The target is a peptidase S24-like protein from Bacillota.

Target sequence: MTEIGIDDGDLVLIRQQDHADEGQIVVALVEREDATLKRYFPEPKKKRIRLHPENSSMADIYADAKDVIIQGVAVKVIKVNDLS

Starting binder sequence: SNLKEELANYLDAYFMIANRSVMDKISPEKFKIIRKKSREFAKEIREKIKNISEEELKKMLIDFREEILEILKQ

Here is the predicted structure of the unmutated complex.
């Protein structure tokens, strides 16, 4: 499986918006708690959102759709460690 | 490809740092501070991008990242 990697220290350009398409990387607030950067996989029949970490070593987060507030969508990754 | 050209299509966006804290979770208070500084940084980029070199743009990006990392340590 080929995923676009986001490594520690990368800069991610976020377009501010309150919605996202399936598979997009989002900044989201979950249950009025912390912000997180994850891939967005809505499950409408279950009224649930699966938030998937870009790094496969971390577990998915499941939350009721009403408890997920989209803050924005990632549109570009800048690999700062590759800048000289 | 040219970094200035790559960024020109995203000038209405703001910058966020990816690191372990942000990718796991970040407190609402720190998120608000970082989002504000990120928007201010994006405005600075928009104002300067046509008039700065690739090297200066790279330095601005590196400096911004370091600023945000310092905030995350607090």
């Amino acid at each position: 499986m080929t995923e676009i990697g986001i490594d520690d220290g990368d800069l991610v350009l976020i377009r501010q918006q309150d919605h996202a398409d399936e598979g997009q990387i989002v900044v989201a607030l979950v249950e009025r708690e912390d912000a997180t950067l994850k891939r967005y996989f809505p499950e409408p029949k279950k009224k649930r959102i699966r938030l998937h970490p870009e790094n496969s070593s971390m577990a998915d987060i499941y939350a009721d759709a009403k408890d997920v507030i989209i803050q924005g969508v990632a549109v570009k990754v800048i690999k700062v460690n590759d800048l000289s | 490809s040219n970094l200035k050209e790559e960024l020109a299509n995203y000038l209405d966006a703001y910058f966020m740092i990816a690191n372990r804290s942000v990718m796991d979770k970040i407190s609402p208070e720190k998120f608000k501070i970082i989002r504000k500084k990120s928007r201010e940084f994006a405005k600075e980029i928009r104002e300067k991008i046509k008039n700065i070199s690739e090297e200066e743009l790279k330095k601005m990006l590196i400096d911004f990242r370091e600023e945000i990392l310092e905030i995350l340590k607090q």

Every structure and binding effect described here is a computational prediction, not a measurement.

The first mutant, Ile17→Pro, is predicted to be tolerated, ranking about level with the starting design. Ile17 sits in the binder's strand and packs against target Gly9 and Leu11. Proline only grazes that area, and the neighbouring binder Ala18 loses its backbone hydrogen bond to target Gly9. Binder Asn19 picks up a bond to the same glycine, which may compensate. The starting design remains the incumbent, the design to beat.

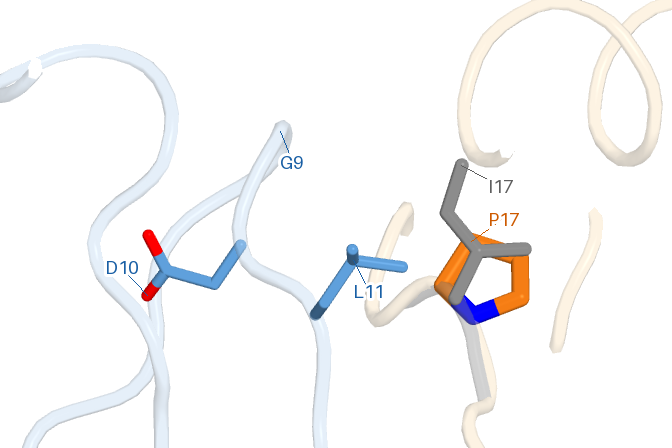
Ile17→Pro beside target Gly9, Asp10 and Leu11, with the old side chain gray, the new one orange and target residues blue. In every panel, a dashed line is a polar contact in that particular model; the text follows the consensus of the predictions, so the two can differ.

With Met16→Ile + Arg39→Ser, predicted affinity increases. Met16, in the strand, pairs its backbone with target Val12 and packs on target Ile14. Isoleucine keeps both interactions and adds packing on target Val12 and Leu37; its branched, greasy side chain plausibly suits both the strand and this hydrophobic patch. In the binder's third helix, Ser39 gives up arginine's hydrogen bond to target Gln16, but binder Arg35 switches over from target Gln71 to fill the role. Neither mutation can be credited alone, and both pass into the new incumbent.

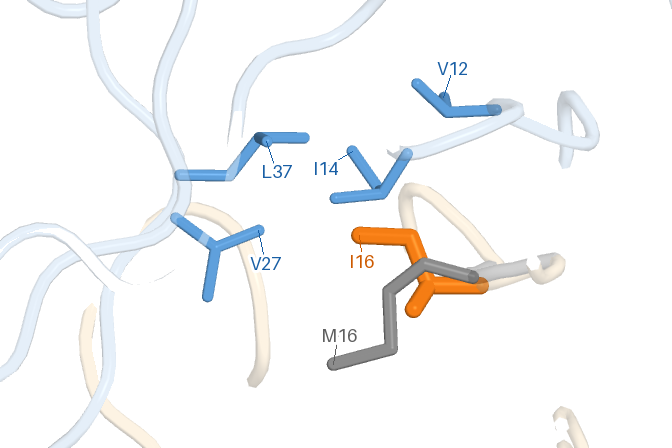
Met16→Ile among target Val12, Ile14, Val27 and Leu37.

Asp12→Asn + Ala13→Val leaves predicted binding essentially unchanged. Neutralizing the binder's loop residue Asp12 removes a salt bridge to target Arg15, while the asparagine hydrogen-bonds to the backbone of target Gln16. Next door in the strand, valine extends alanine's contact with target Leu13 to Ile14 and Arg15. The gains and losses appear to cancel, and the incumbent stays.

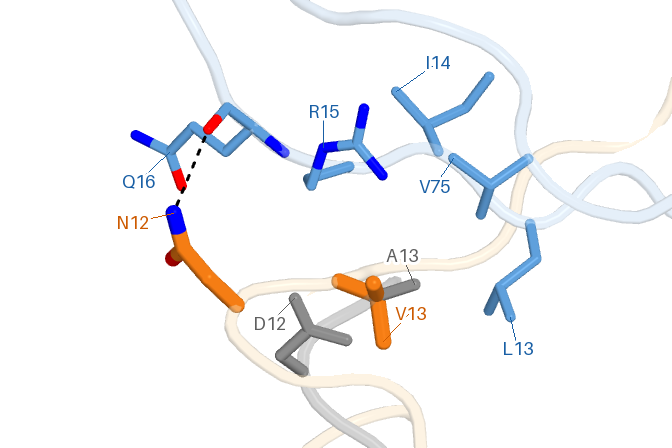
Asp12→Asn and Ala13→Val with target Leu13, Ile14, Arg15 and Gln16.

Glu6→Gln, in the binder's first helix, is predicted to be damaging. Glutamine still lies against target Lys76 and also reaches Ile78, but it cannot make glutamate's salt bridge to the lysine. Since the two side chains are nearly the same shape, the charge is probably what counts.

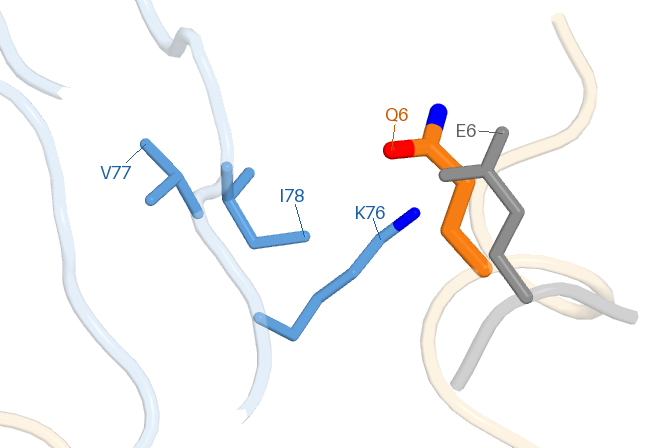
Glu6→Gln near target Lys76 and Ile78.

Ile17→Pro + Ser39→Arg ranks lower than the incumbent. Proline holds on to target Leu11 but lets go of Gly9, and the restored Arg39 only brushes target Gln16. Binder Ile16 also loses its packing on target Val12 and Leu37. Proline was tolerated beside Met16, so it may sit less comfortably beside isoleucine, though the returning arginine could share the blame.

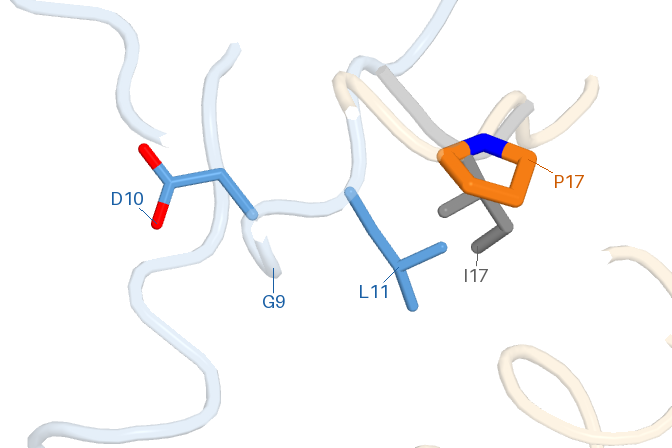
Ile17→Pro next to target Gly9, Asp10 and Leu11.

Ile17→Pro + Met23→Leu also gives a predicted loss. In the binder's second helix, leucine preserves methionine's packing on target Leu37 and its backbone hydrogen bonds to Thr36 and Lys38, even adding one to Leu37. Proline again loses target Gly9, and binder Ile16 again comes away from target Val12. That repetition casts suspicion on the proline without clearing the leucine.

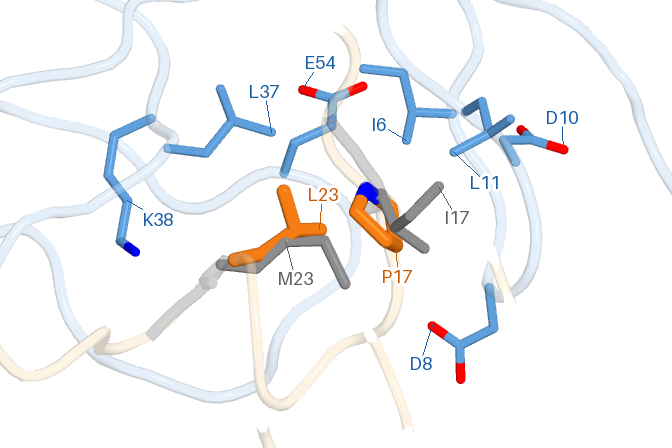
Ile17→Pro and Met23→Leu with target Asp10, Leu11, Leu37 and Lys38.

Predicted binding is reduced by Leu7→Ser + Tyr14→Val. Leu7, in the first helix, covers target Leu13 and Ile78, whereas the small, polar serine makes no lasting contact. In the strand, Val14 keeps the backbone pairing with target Ile14, but packs on target Gln16 instead of covering that isoleucine as tyrosine did. Either retreat from hydrophobic surface could explain the result.

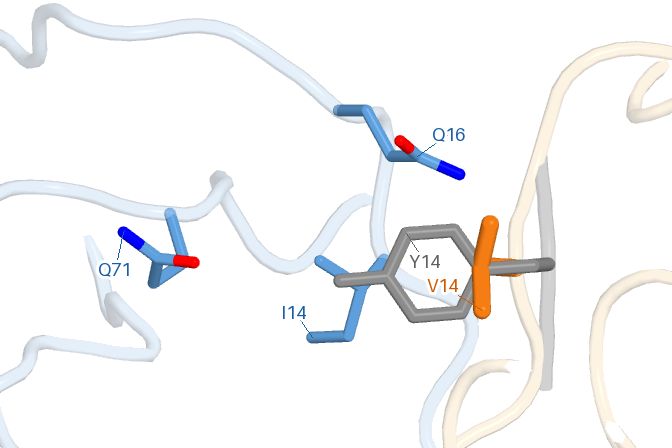
Tyr14→Val beside target Ile14, Gln16 and Gln71.

The mutant Tyr10→Gln + Phe15→Ala ranks lower as well. Tyr10, in the loop before the strand, rests on target Leu13, Val75 and Lys76, and glutamine no longer reaches the lysine. Alanine is too short to replace the packing of Phe15 on target Leu13. Losing aromatic bulk around that leucine is a likely cost, although the two contributions cannot be separated.

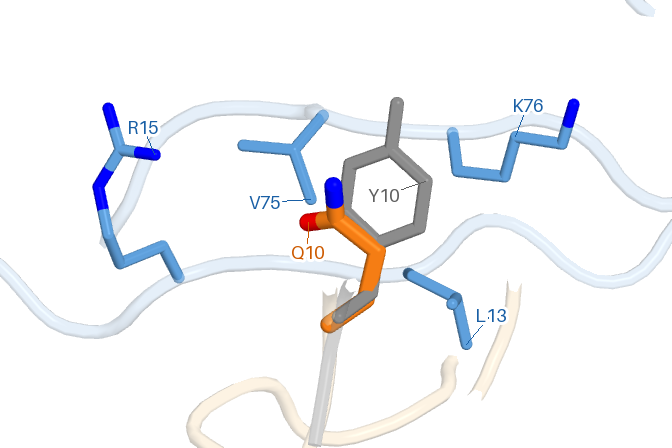
Tyr10→Gln with target Leu13, Arg15, Val75 and Lys76.

On its own, Asp12→Asn decreases predicted affinity. The salt bridge to target Arg15 disappears, and a backbone hydrogen bond with target Gln16 apparently does not make up for it. The same mutation broke even on this incumbent when paired with Ala13→Val, which suggests that the valine's broader packing was paying for the lost charge.

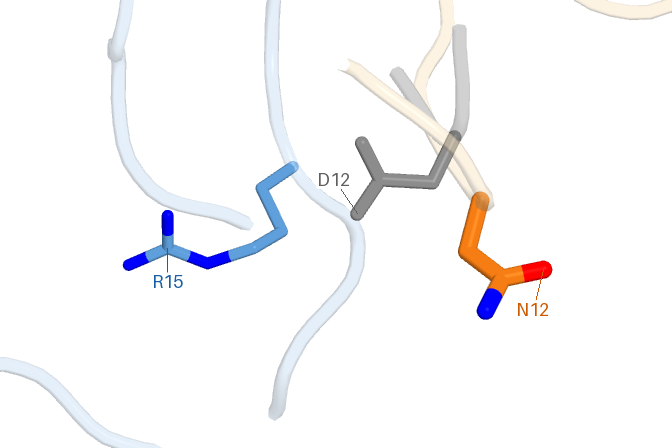
Asp12→Asn beside target Arg15.

Arg35→Asn is predicted to be damaging. The long arginine reaches from the third helix to hydrogen-bond with target Gln16, while asparagine finds no steady partner. With serine at binder position 39, the helix is left without its link to that glutamine, so reach seems to matter as well as polarity.

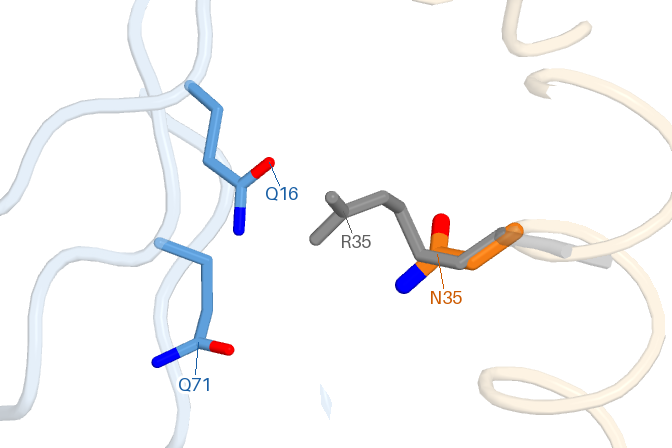
Arg35→Asn with target Gln16 and Gln71.

Leu3→Ala + Phe15→Leu brings a predicted loss. Leu3, near the start of the first helix, only skims target Ile78 and Leu83, and alanine loses even that. The bigger change is in the strand: Leu15 leaves phenylalanine's place on target Leu13, packs on target Ile14 and Val27, and pairs its backbone with Ile14. This suggests that the strand has shifted, and binder Ile16 and Ile17 do lose their packing on target Val12 and Leu11, respectively.

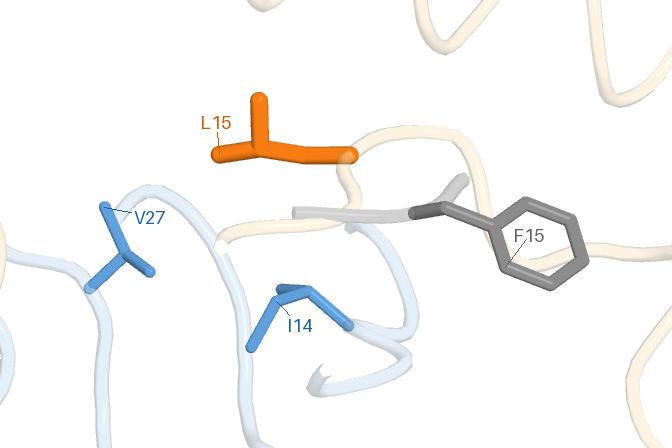
Phe15→Leu near target Ile14 and Val27, with the old binder superimposed on the new pose.

Predicted affinity decreases with Phe31→Met. The phenylalanine projects from the third helix onto target Val27 and Ala35, which methionine only grazes. Both side chains are hydrophobic, so this patch probably prefers a broad, rigid ring to a slim, flexible chain.

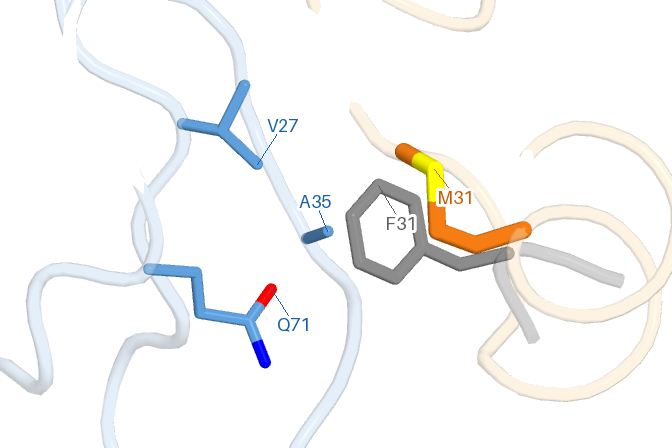
Phe31→Met facing target Val27, Ala35 and Gln71.

Asp12→Tyr + Asp24→Ser ranks below the incumbent. Tyrosine forfeits the salt bridge to target Arg15 and makes only glancing contact in return. In the second helix, Ser24 retains the backbone hydrogen bonds to target Thr36 and Lys38 but loses aspartate's packing on target Met58. The result fits the earlier cost of removing the charge at binder position 12, though the serine may contribute.

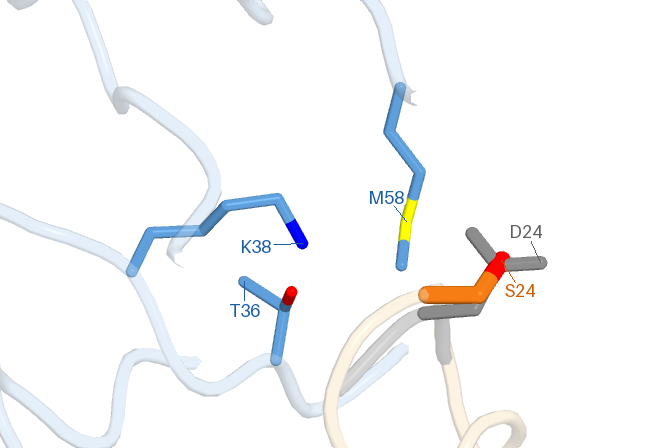
Asp24→Ser with target Thr36, Lys38 and Met58.

For Met23→Tyr, predicted binding is reduced. Tyrosine still packs on target Leu37, but the backbone hydrogen bond to target Thr36 goes. So do the bonds from binder Val22 to target Leu37 and from binder Asp24 to target Lys38. The bulky ring seems to unsettle the backbone contacts on either side of it.

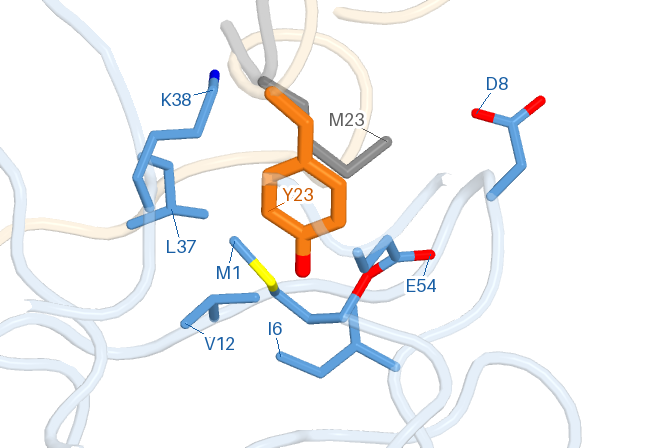
Met23→Tyr surrounded by target Ile6, Asp8, Leu37 and Lys38.

Ile62→Leu, in the binder's fourth helix, is predicted to be advantageous. Both side chains pack on target Leu83, and binder Lys58 now joins them, while binder Leu7 and Arg65 lose some packing elsewhere. These contacts do not clearly explain the gain, although leucine generally suits a helix better than isoleucine does. This mutant becomes the incumbent.

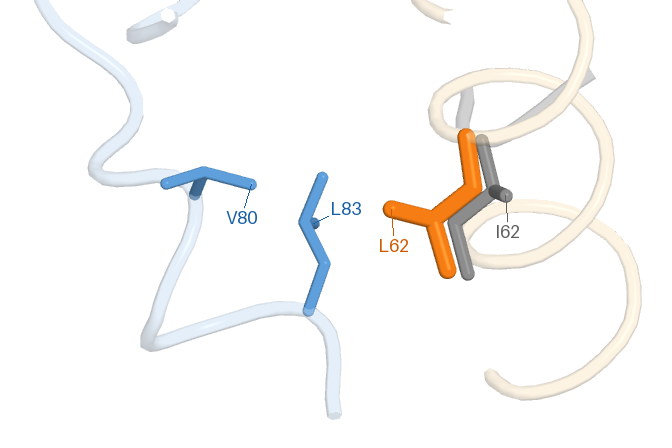
Ile62→Leu near target Val80 and Leu83.

Asp12→Asn + Ala13→Val + Pro28→Val delivers a predicted gain. As before, Asn12 trades the salt bridge to target Arg15 for backbone bonds to Gln16, and Val13 spreads across target Leu13, Ile14 and Arg15. In the third helix, Pro28 touched only target Glu33. Valine packs along target Arg32, Glu33 and Asp34 and makes a backbone hydrogen bond with Glu33, plausibly using the amide hydrogen that proline lacks. The first two mutations were neutral together earlier, which points toward Val28, but it is never tested alone and Leu62 is now present too. All three are carried forward.

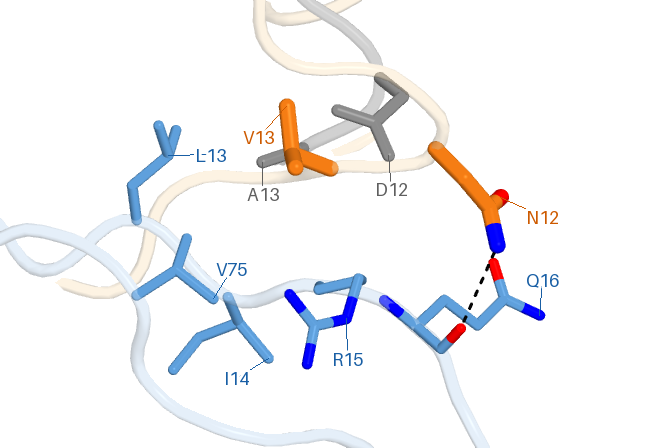
Asp12→Asn and Ala13→Val against target Leu13, Ile14, Arg15 and Gln16.

Arg20→Phe lowers predicted affinity. From the second helix, Arg20 makes a backbone hydrogen bond to target Asp8, bonds to Ser57 and packs on Met58. Phenylalanine abandons all of these for target Leu37, and binder Val22 and Met23 lose backbone bonds to target Leu37 and Lys38. A new hydrophobic contact appears to be poor compensation for that polar network.

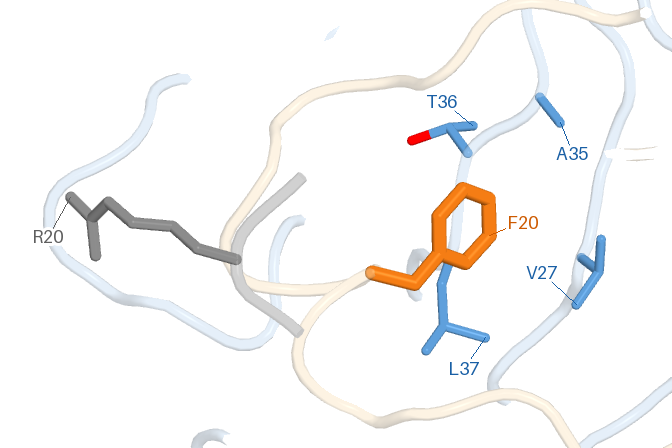
Arg20→Phe with target Val27, Ala35, Thr36 and Leu37, the old binder superimposed on the new pose.

Ile17→Pro + Asn19→Thr + Met23→Leu is predicted to be damaging. Proline once more gives up target Gly9, while Thr19, in the loop after the strand, stays as loosely engaged with target Asp8 and Gly9 as asparagine was. Leu23 gains contacts with target Thr36 and Leu37 but loses methionine's packing on Asp8 and Met58. No single culprit can be identified, and the incumbent holds.

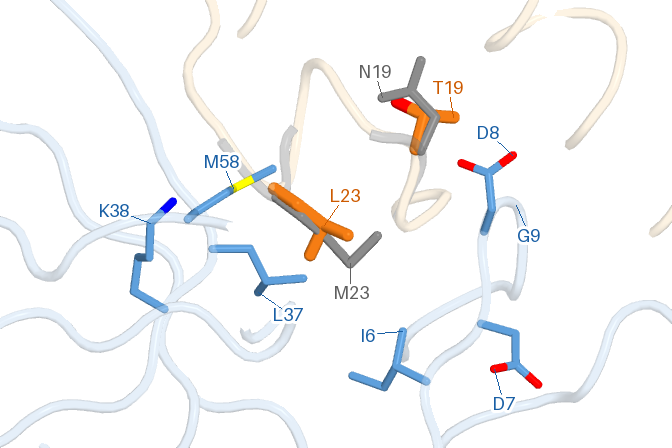
Asn19→Thr and Met23→Leu with target Asp8, Gly9, Leu37, Lys38 and Met58.

The best design overall carries Asp12→Asn + Ala13→Val + Met16→Ile + Pro28→Val + Arg39→Ser + Ile62→Leu. It ranks far higher than the starting design, and its interface is predicted with confidence.

Final binder sequence: SNLKEELANYLNVYFIIANRSVMDKISVEKFKIIRKKSSEFAKEIREKIKNISEEELKKMLLDFREEILEILKQ

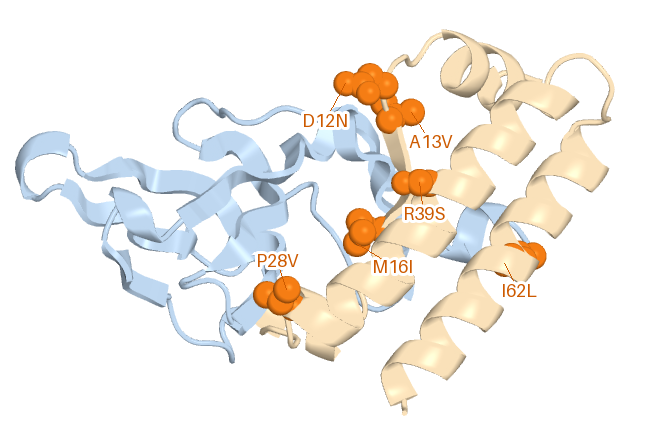
The whole final complex, with the target pale blue, the binder pale orange and the side chains that differ from the start as orange spheres.

Against this target, the predictions favor a binder that pairs backbone with backbone along two stretches. Binder residues 12 to 18 run beside target Gly9 to Gln16, and binder residues 22 to 28 follow target Glu33 to Lys38. Branched hydrophobic side chains suit these stretches, with valine at binder positions 13 and 28 and isoleucine at 16 and 17, though the new ones all arrived alongside other mutations.

Around that core, the predictions favor large nonpolar groups. Binder Phe31 covers target Val27 and Ala35, and Leu62 meets target Leu83. On evidence from paired mutations, binder Leu7, Tyr10 and Phe15 are worth keeping over target Leu13, as is Tyr14 over target Ile14. The preferred polar anchors are binder Glu6 for target Lys76, Arg20 for target Asp8 and Ser57, and Arg35 for target Gln16.

The predictions argue against shortening or neutralizing those anchors, stripping hydrophobic cover, or putting the tested aromatic rings at binder positions 20 and 23. Proline at binder position 17 is neutral at best, and the charge of binder Asp12 looks dispensable only when Val13 adds packing beside it.